Mutating a Nanobody Against a CENP-V/GFA Domain

The site on this CENP-V/GFA domain-containing protein from Pseudomonadota posed a mixed chemical problem. A binder had to satisfy the backbone of an exposed strand, cover nonpolar side chains and accommodate nearby acidic groups.

Target sequence: MPVKWVAHCHCTRCRRAHGAAFVTWVGMEEARVGIEDPEGALRWHVAVGGGQRGFCSHCGSPMLFKGERWPGELHIARALFTDALEQLPQAHAYYDTHVDWFEVGDALPKKPAPEA

Starting nanobody sequence: QVQLQESGGGLVQAGGSLRLSCTTSGFTSSDYRVSWFRQAPGEEREFVGAIEGSDGGTDYADSVKGRFTISRDNAKNTFYLQMNSLKTEDTAVYYCAAHDYLFEHGGIRIYIIYWGQGTQVTVSS

The predicted pose of the binder on its target:
Amino acid sequence: MPVKWVAHCHCTRCRRAHGAAFVTWVGMEEARVGIEDPEGALRWHVAVGGGQRGFCSHCGSPMLFKGERWPGELHIARALFTDALEQLPQAHAYYDTHVDWFEVGDALPKKPAPEA
Amino acid sequence: QVQLQESGGGLVQAGGSLRLSCTTSGFTSSDYRVSWFRQAPGEEREFVGAIEGSDGGTDYADSVKGRFTISRDNAKNTFYLQMNSLKTEDTAVYYCAAHDYLFEHGGIRIYIIYWGQGTQVTVSS
Repeated sequence: MPVKWVAHCHCTRCRRAHGAAFVTWVGMEEARVGIEDPEGALRWHVAVGGGQRGFCSHCGSPMLFKGERWPGELHIARALFTDALEQLPQAHAYYDTHVDWFEVGDALPKKPAPEA
Repeated sequence: QVQLQESGGGLVQAGGSLRLSCTTSGFTSSDYRVSWFRQAPGEEREFVGAIEGSDGGTDYADSVKGRFTISRDNAKNTFYLQMNSLKTEDTAVYYCAAHDYLFEHGGIRIYIIYWGQGTQVTVSS
């Protein structure tokens, strides 16, 4: 499986894009991932900074992310996977902007946003 | 982890036949597709044909229809590409590949592509 990492992202952009306290992402090598979309349901929103968010136009569900900070990667929302994934979440990323009304109950590392 | 290994390549005269094998392992469900591709020097990889894991349905590129047949031996976890009436333009490295589907949502299917290492087929005139 070409999974590079699995992490919970607490950044404000992911929270806003999904309407959620955090998003669990599966980081994959983009060259190893394919998409079949015969009805053209997948649409992309491109942010000013070049980040791209793929969503289903039939229901609005956010699904995918790619950005210049992660060249060659496609990030897939973990909640969409039908089956178990051997790799478990490894960290809470961007924890410095986590919501104050929800506490995580695991012992995973809590990492702030990377320095600019 | 899906693994693929091709075998059966070689030198064959035009008009001849050759059968390639792709031994597979590691599929997590019946929701997969095994495909054959080929690549001649200086060319992009070209689709040859595919077989669906779920129902055995096959599909072929126009350039090989009627000459090539894909089949499966479930007991050996092996897929075959039977190549008949070979032409010099069929000379290429042949790869098997698998689409291992992760999920479907709203008609959008996301899959992982796995590639074999390739096997050379050379068709002499």

Both chains were numbered sequentially, without an antibody scheme. The nanobody engaged the site mainly through its third hypervariable loop, CDR3. Each variant was compared with its parent, the best design up to that point. All structures and effects on binding came from computation rather than experiment.

The first variant was E104K+G106R+Y111F. Binder Glu104 had no stable contact, Gly106 grazed target Ala41, Cys56 and His58, and Tyr111 lay along target Gly34, Ile35 and Glu36. Under these mutations, predicted binding was essentially unaffected, and the parent was kept. Phe111 preserved the strand contacts, suggesting that the hydroxyl was dispensable. Arg106 rested against target Cys56 and His58, but His105 lost its hydrogen bond to target Ser61.

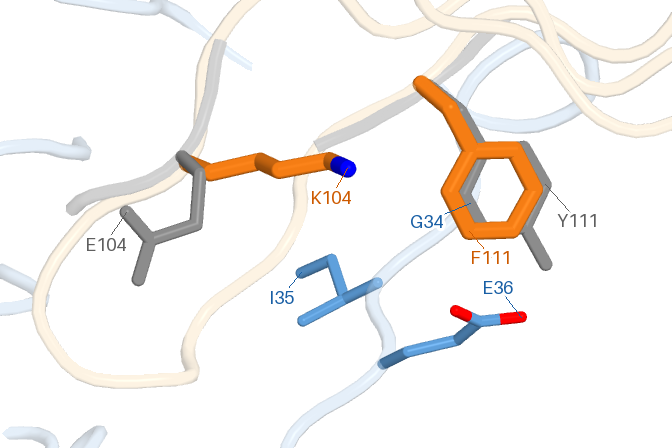
Y111F and E104K are shown with old side chains in gray, new ones in orange, and target Gly34, Ile35 and Glu36 in blue. Here and below, any dashes link polar atoms that lie close in one sampled model; a bond that most other predictions lack is treated as absent in the text.

In L102Y+R109Y+Y111R, the replaced Leu102 had touched target Met1 and Phe81 and paired backbones with target Thr82. Arg109 had formed a salt bridge with target Glu36, beside binder Tyr111. Carrying these mutations, the binder was predicted to attach less firmly. Arg111 took over the salt bridge, but Tyr102 lost the leucine's contacts, perhaps because its ring fitted poorly.

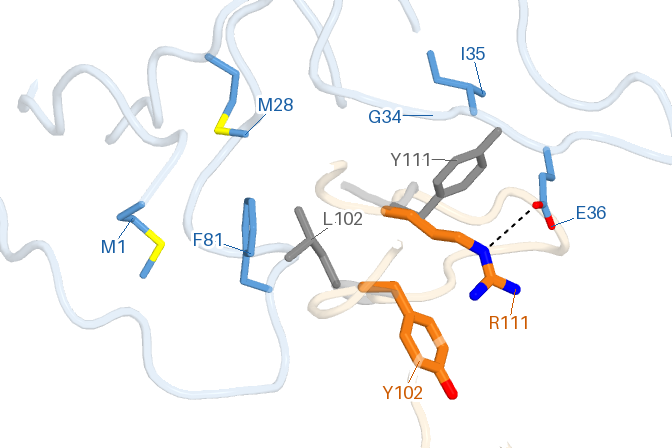
Y111R and L102Y appear with target Met1, Glu36 and Phe81.

F103V+I110V+Y111V+I113P altered Tyr111 and three other contact residues. Phe103 had touched target Met63, Ile76, Leu80 and Phe81, Ile110 had met target Ile35, and Ile113 had paired backbones with target Arg32. Following the mutations, the modelled complex showed impaired binding. Val103 reached only target Leu80 and Phe81, Val110 made glancing contacts, and Pro113, lacking an amide hydrogen, lost the pairing. These losses probably added up.

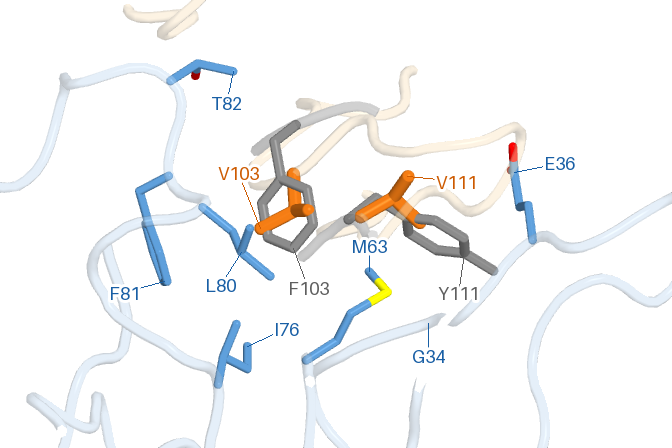
Y111V and F103V appear with target Gly34, Glu36, Leu80 and Phe81.

F103I+Y111F changed the binder's rings on the nonpolar patch and on the strand, respectively. In the prediction, the pair seemed to matter little for binding, and the parent stayed. Ile103 retained target Leu80 and Phe81, and Phe111 retained the strand, so position 103 apparently did not require a ring.

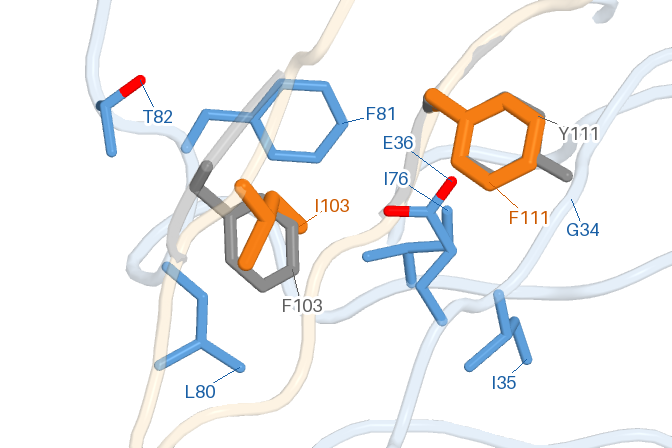
Y111F and F103I appear with target Ile35, Leu80 and Phe81.

Next came H99F+L102I+I110T+Y114I. His99 had brushed target Glu36, and Tyr114 target Met1, Pro2 and Arg32, while Leu102 and Ile110 had made nonpolar contacts. For predicted binding, the combination was harmful. Ile102 kept the backbone bond to target Thr82, but Thr110 made only light contact and Tyr101 lost target Glu36. A small polar side chain may have suited position 110 poorly.

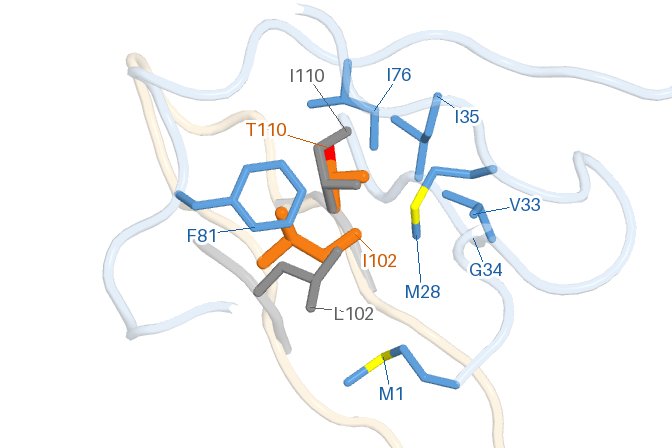
L102I and I110T appear with target Ile35, Ile76 and Phe81.

Y101S+L102T replaced the tyrosine that had leaned on and hydrogen-bonded to target Glu36, and the leucine beside target Met1 and Phe81. For this variant, the interface was computed to bind worse. Ser101 had no stable partner, and Thr102 only skimmed target Thr82 and Asp83. Both side chains were probably too short to reach their former partners.

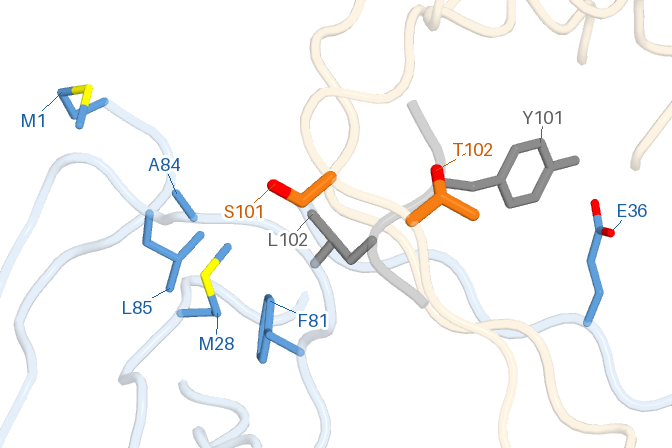
L102T and Y101S appear with target Met1, Glu36 and Phe81.

Before F103R+G107S+I112V, Phe103 had covered the nonpolar patch, Gly107 had grazed target Glu36 through Pro38, and Ile112 had touched target Met1, Pro2 and Met28. Under these mutations, predicted binding was worse. Ser107 gained a hydrogen bond to target Glu39, but Arg103 kept only target Leu80, and Val112 only target Pro2. Lost packing and a charge in nonpolar surroundings plausibly outweighed the new bond.

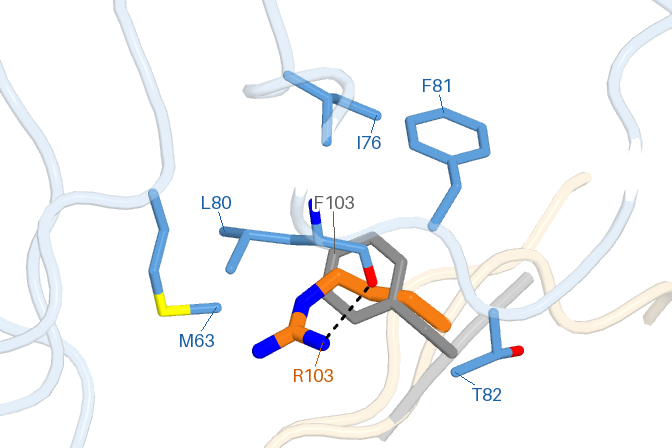
F103R appears with target Met63, Ile76, Leu80 and Phe81.

L102T+F103I+Y111R+I112L changed three residues that had covered nonpolar target groups, including Met1, Met28 and Phe81, along with the tyrosine on the strand. Carrying this set, the binder was expected to attach less firmly. Thr102 and Arg111 retained backbone hydrogen bonding but lost their packing, while Leu112 touched target Met28 and Phe81. Because F103I had been tolerated earlier, the other mutations were likelier causes.

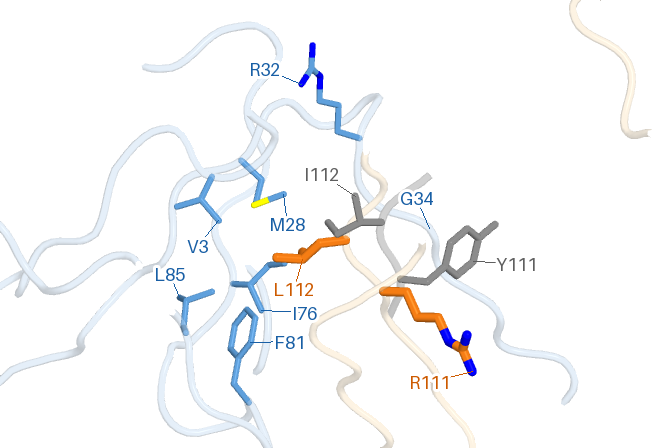
I112L and Y111R appear with target Met28, Gly34 and Phe81.

In D31N+F103V+G106R+Y111F, the original Asp31 had lacked a stable contact, Gly106 had grazed target Cys56, and the two rings had covered the patch and strand. Following these mutations, the modelled complex showed improved binding, and the variant became the parent. Arg106 lay against target Cys56 and Cys59, Asn31 brushed target Thr82, and Phe111 held the strand. Val103 kept target Leu80 and Phe81, while Ile110 shifted onto target Leu64 and Ile76. The smaller valine may have allowed this repacking, although no mutation was tested alone.

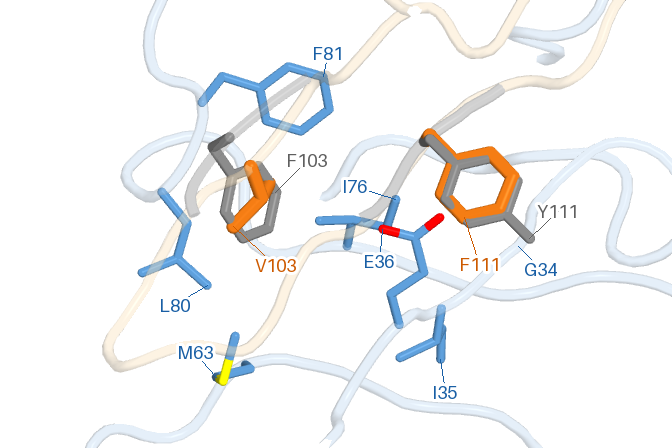
Y111F and F103V appear with target Ile35, Ile76, Leu80 and Phe81.

H99N+I113P was made in this parent, where His99 hydrogen-bonded to target Glu36 and Ile113 paired backbones with target Arg32. The pair seemed to help predicted binding and was carried forward. Asn99 kept its hydrogen bond, whereas Pro113 only skimmed target Arg32 and Gly34. The contacts did not explain the gain, though proline may have stiffened this version of the loop in a useful shape.

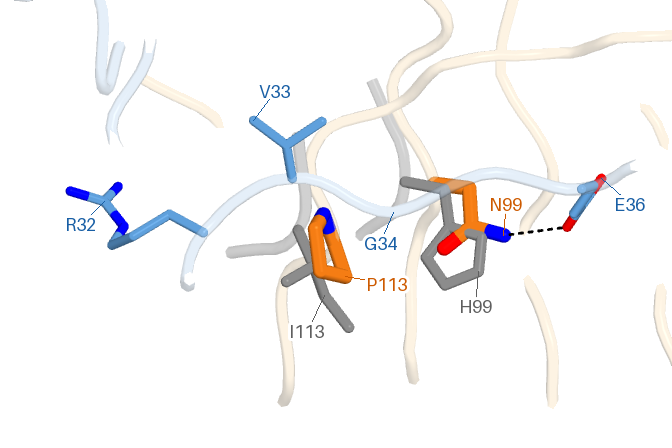
I113P and H99N appear with target Arg32, Gly34 and Glu36.

S29T+N99I+L102I+I112W replaced Ser29 and Asn99, hydrogen-bonded to target Asp83 and Glu36 respectively, and two residues packed near the target's amino terminus. For predicted binding, this was very harmful. Both hydrogen bonds disappeared, although Ile102 added target Met28 and Trp112 spread onto target Met1, Arg32 and Val33. Broader packing apparently could not replace the polar contacts, or the tryptophan strained the fit.

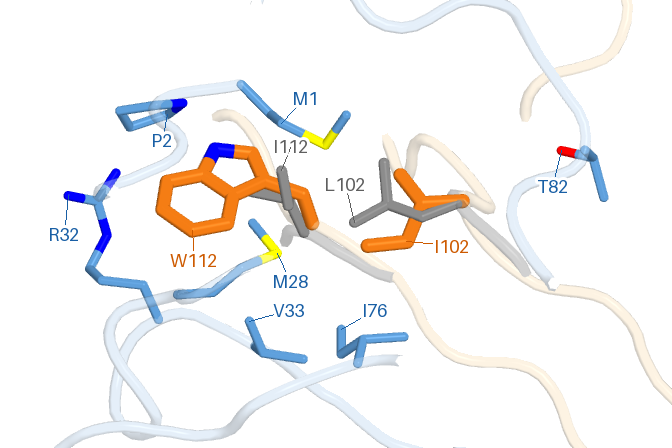
L102I and I112W appear with target Met1, Pro2, Met28 and Arg32.

Before S30D+N99K+F111Y+P113V, Ser30 had no stable partner, Asn99 bonded to target Glu36, Phe111 covered the strand, and Pro113 grazed target Arg32. This variant's interface was predicted to bind worse. Yet Lys99 formed a salt bridge with target Glu36, and Val113 restored backbone pairing with target Arg32. The contacts left the decline unexplained; lost proline rigidity was one possibility.

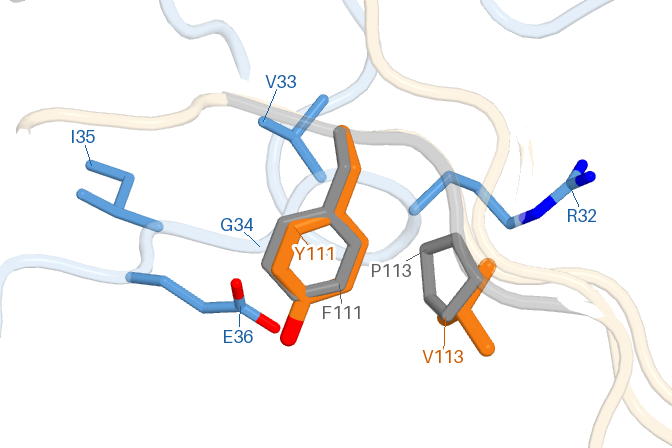
F111Y and P113V appear with target Arg32 through Glu36.

Y101S+P113L removed the tyrosine on target Glu36 and the proline near target Arg32. Under these mutations, predicted binding was far worse. Leu113 regained the backbone bond, but both Ser101 and the unchanged Asn99 lost target Glu36. Together with the earlier Ser101 variant, this suggested that the tyrosine supported the contacts around that carboxylate.

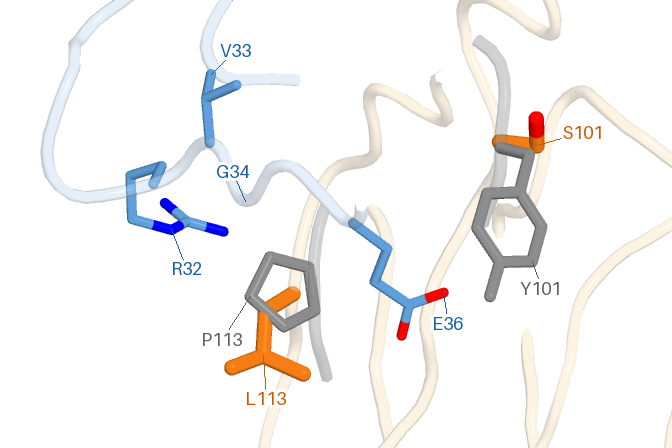
P113L and Y101S appear with target Arg32 and Glu36.

In the parent of H105Y+I110V+F111Y, His105 touched target Cys56, Cys59, Ser61 and Met63, Ile110 met target Leu64 and Ile76, and Phe111 covered the strand. Carrying the mutations, the binder was predicted to attach less firmly. Tyr105 hydrogen-bonded to target Ser61 but lost target Cys56, while Tyr111 preserved the strand contacts. Val110 again made only glancing contacts, consistent with a need for isoleucine's reach.

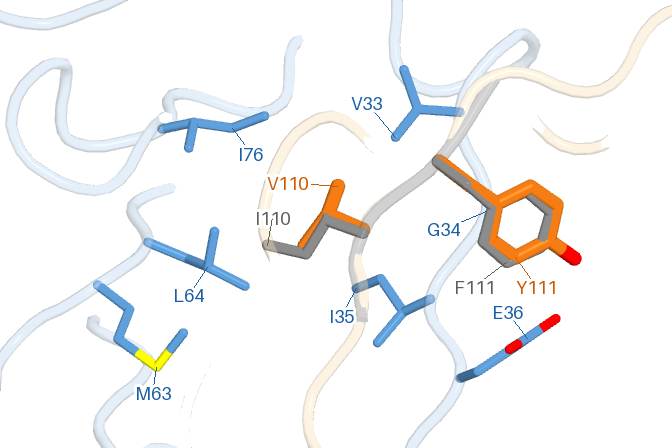
F111Y and I110V appear with target Ile35, Leu64 and Ile76.

V34I+G57T+E104K involved binder Val34 and Gly57, which had no stable target contacts, and Glu104, which brushed target Thr82. Following these mutations, the modelled complex showed improved binding, and all three were retained. The contacts were unchanged and offered no explanation. Lysine might have complemented nearby target Asp83, but an earlier variant containing E104K had shown no gain.

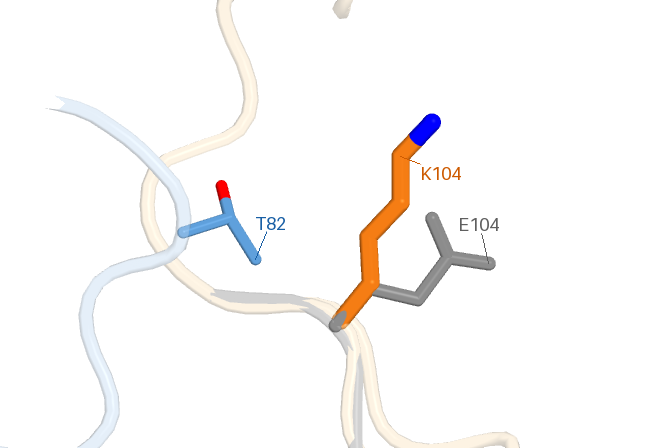
E104K appears with target Thr82.

T57S+N99E+F111Y+P113V changed the noncontacting Thr57, the asparagine bonded to target Glu36, and two residues along the strand. The set seemed to hurt predicted binding greatly and was not retained. Glu99 placed a negative charge beside target Glu36, Tyr101 and Tyr111 lost contact with that residue, and Val113 only grazed target Arg32. Charge repulsion was a likely contributor.

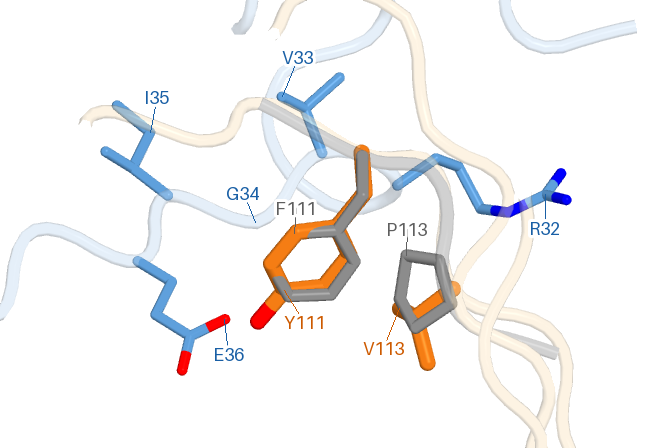
F111Y and P113V appear with target Arg32, Gly34 and Glu36.

The best design overall carried D31N+V34I+G57T+H99N+F103V+E104K+G106R+Y111F+I113P. Its interface was modelled with confidence, and it was predicted to bind far better than the starting nanobody.

Final sequence: QVQLQESGGGLVQAGGSLRLSCTTSGFTSSNYRISWFRQAPGEEREFVGAIEGSDGTTDYADSVKGRFTISRDNAKNTFYLQMNSLKTEDTAVYYCAANDYLVKHRGIRIFIPYWGQGTQVTVSS

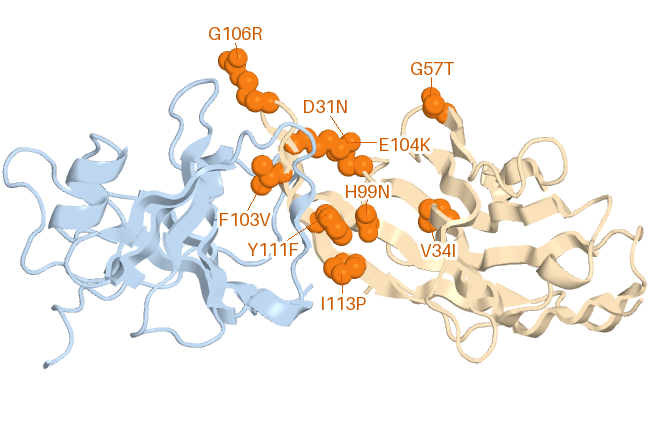
The final complex is shown with the target in pale blue, the binder in pale orange, and side chains that differ from the start as orange spheres.

The predictions favored a CDR3 whose backbone paired with target Thr82, Glu36 and Gly34 through binder positions 102, 109 and 111. Nonpolar packing supported this pairing: Leu102 on target Met1 and Phe81, Ile108 near target Leu42 and Met63, Ile110 on target Leu64 and Ile76, and Ile112 on target Pro2 and Met28. Valine sufficed at 103, an aromatic ring suited 111, and His105 and Arg106 covered target Cys56 and Cys59.

Around the acidic groups, the favored design used neutral hydrogen-bond donors, Asn99 and Tyr101 for target Glu36, and Ser29 and Asn31 for target Asp83. It also kept proline at 113, despite the lost backbone bond. Although mutations were always tested in groups, the predictions argued against acidic or nonpolar residues at 99, small polar ones at 101 and 102, a charge at 103, and a shorter side chain at 110.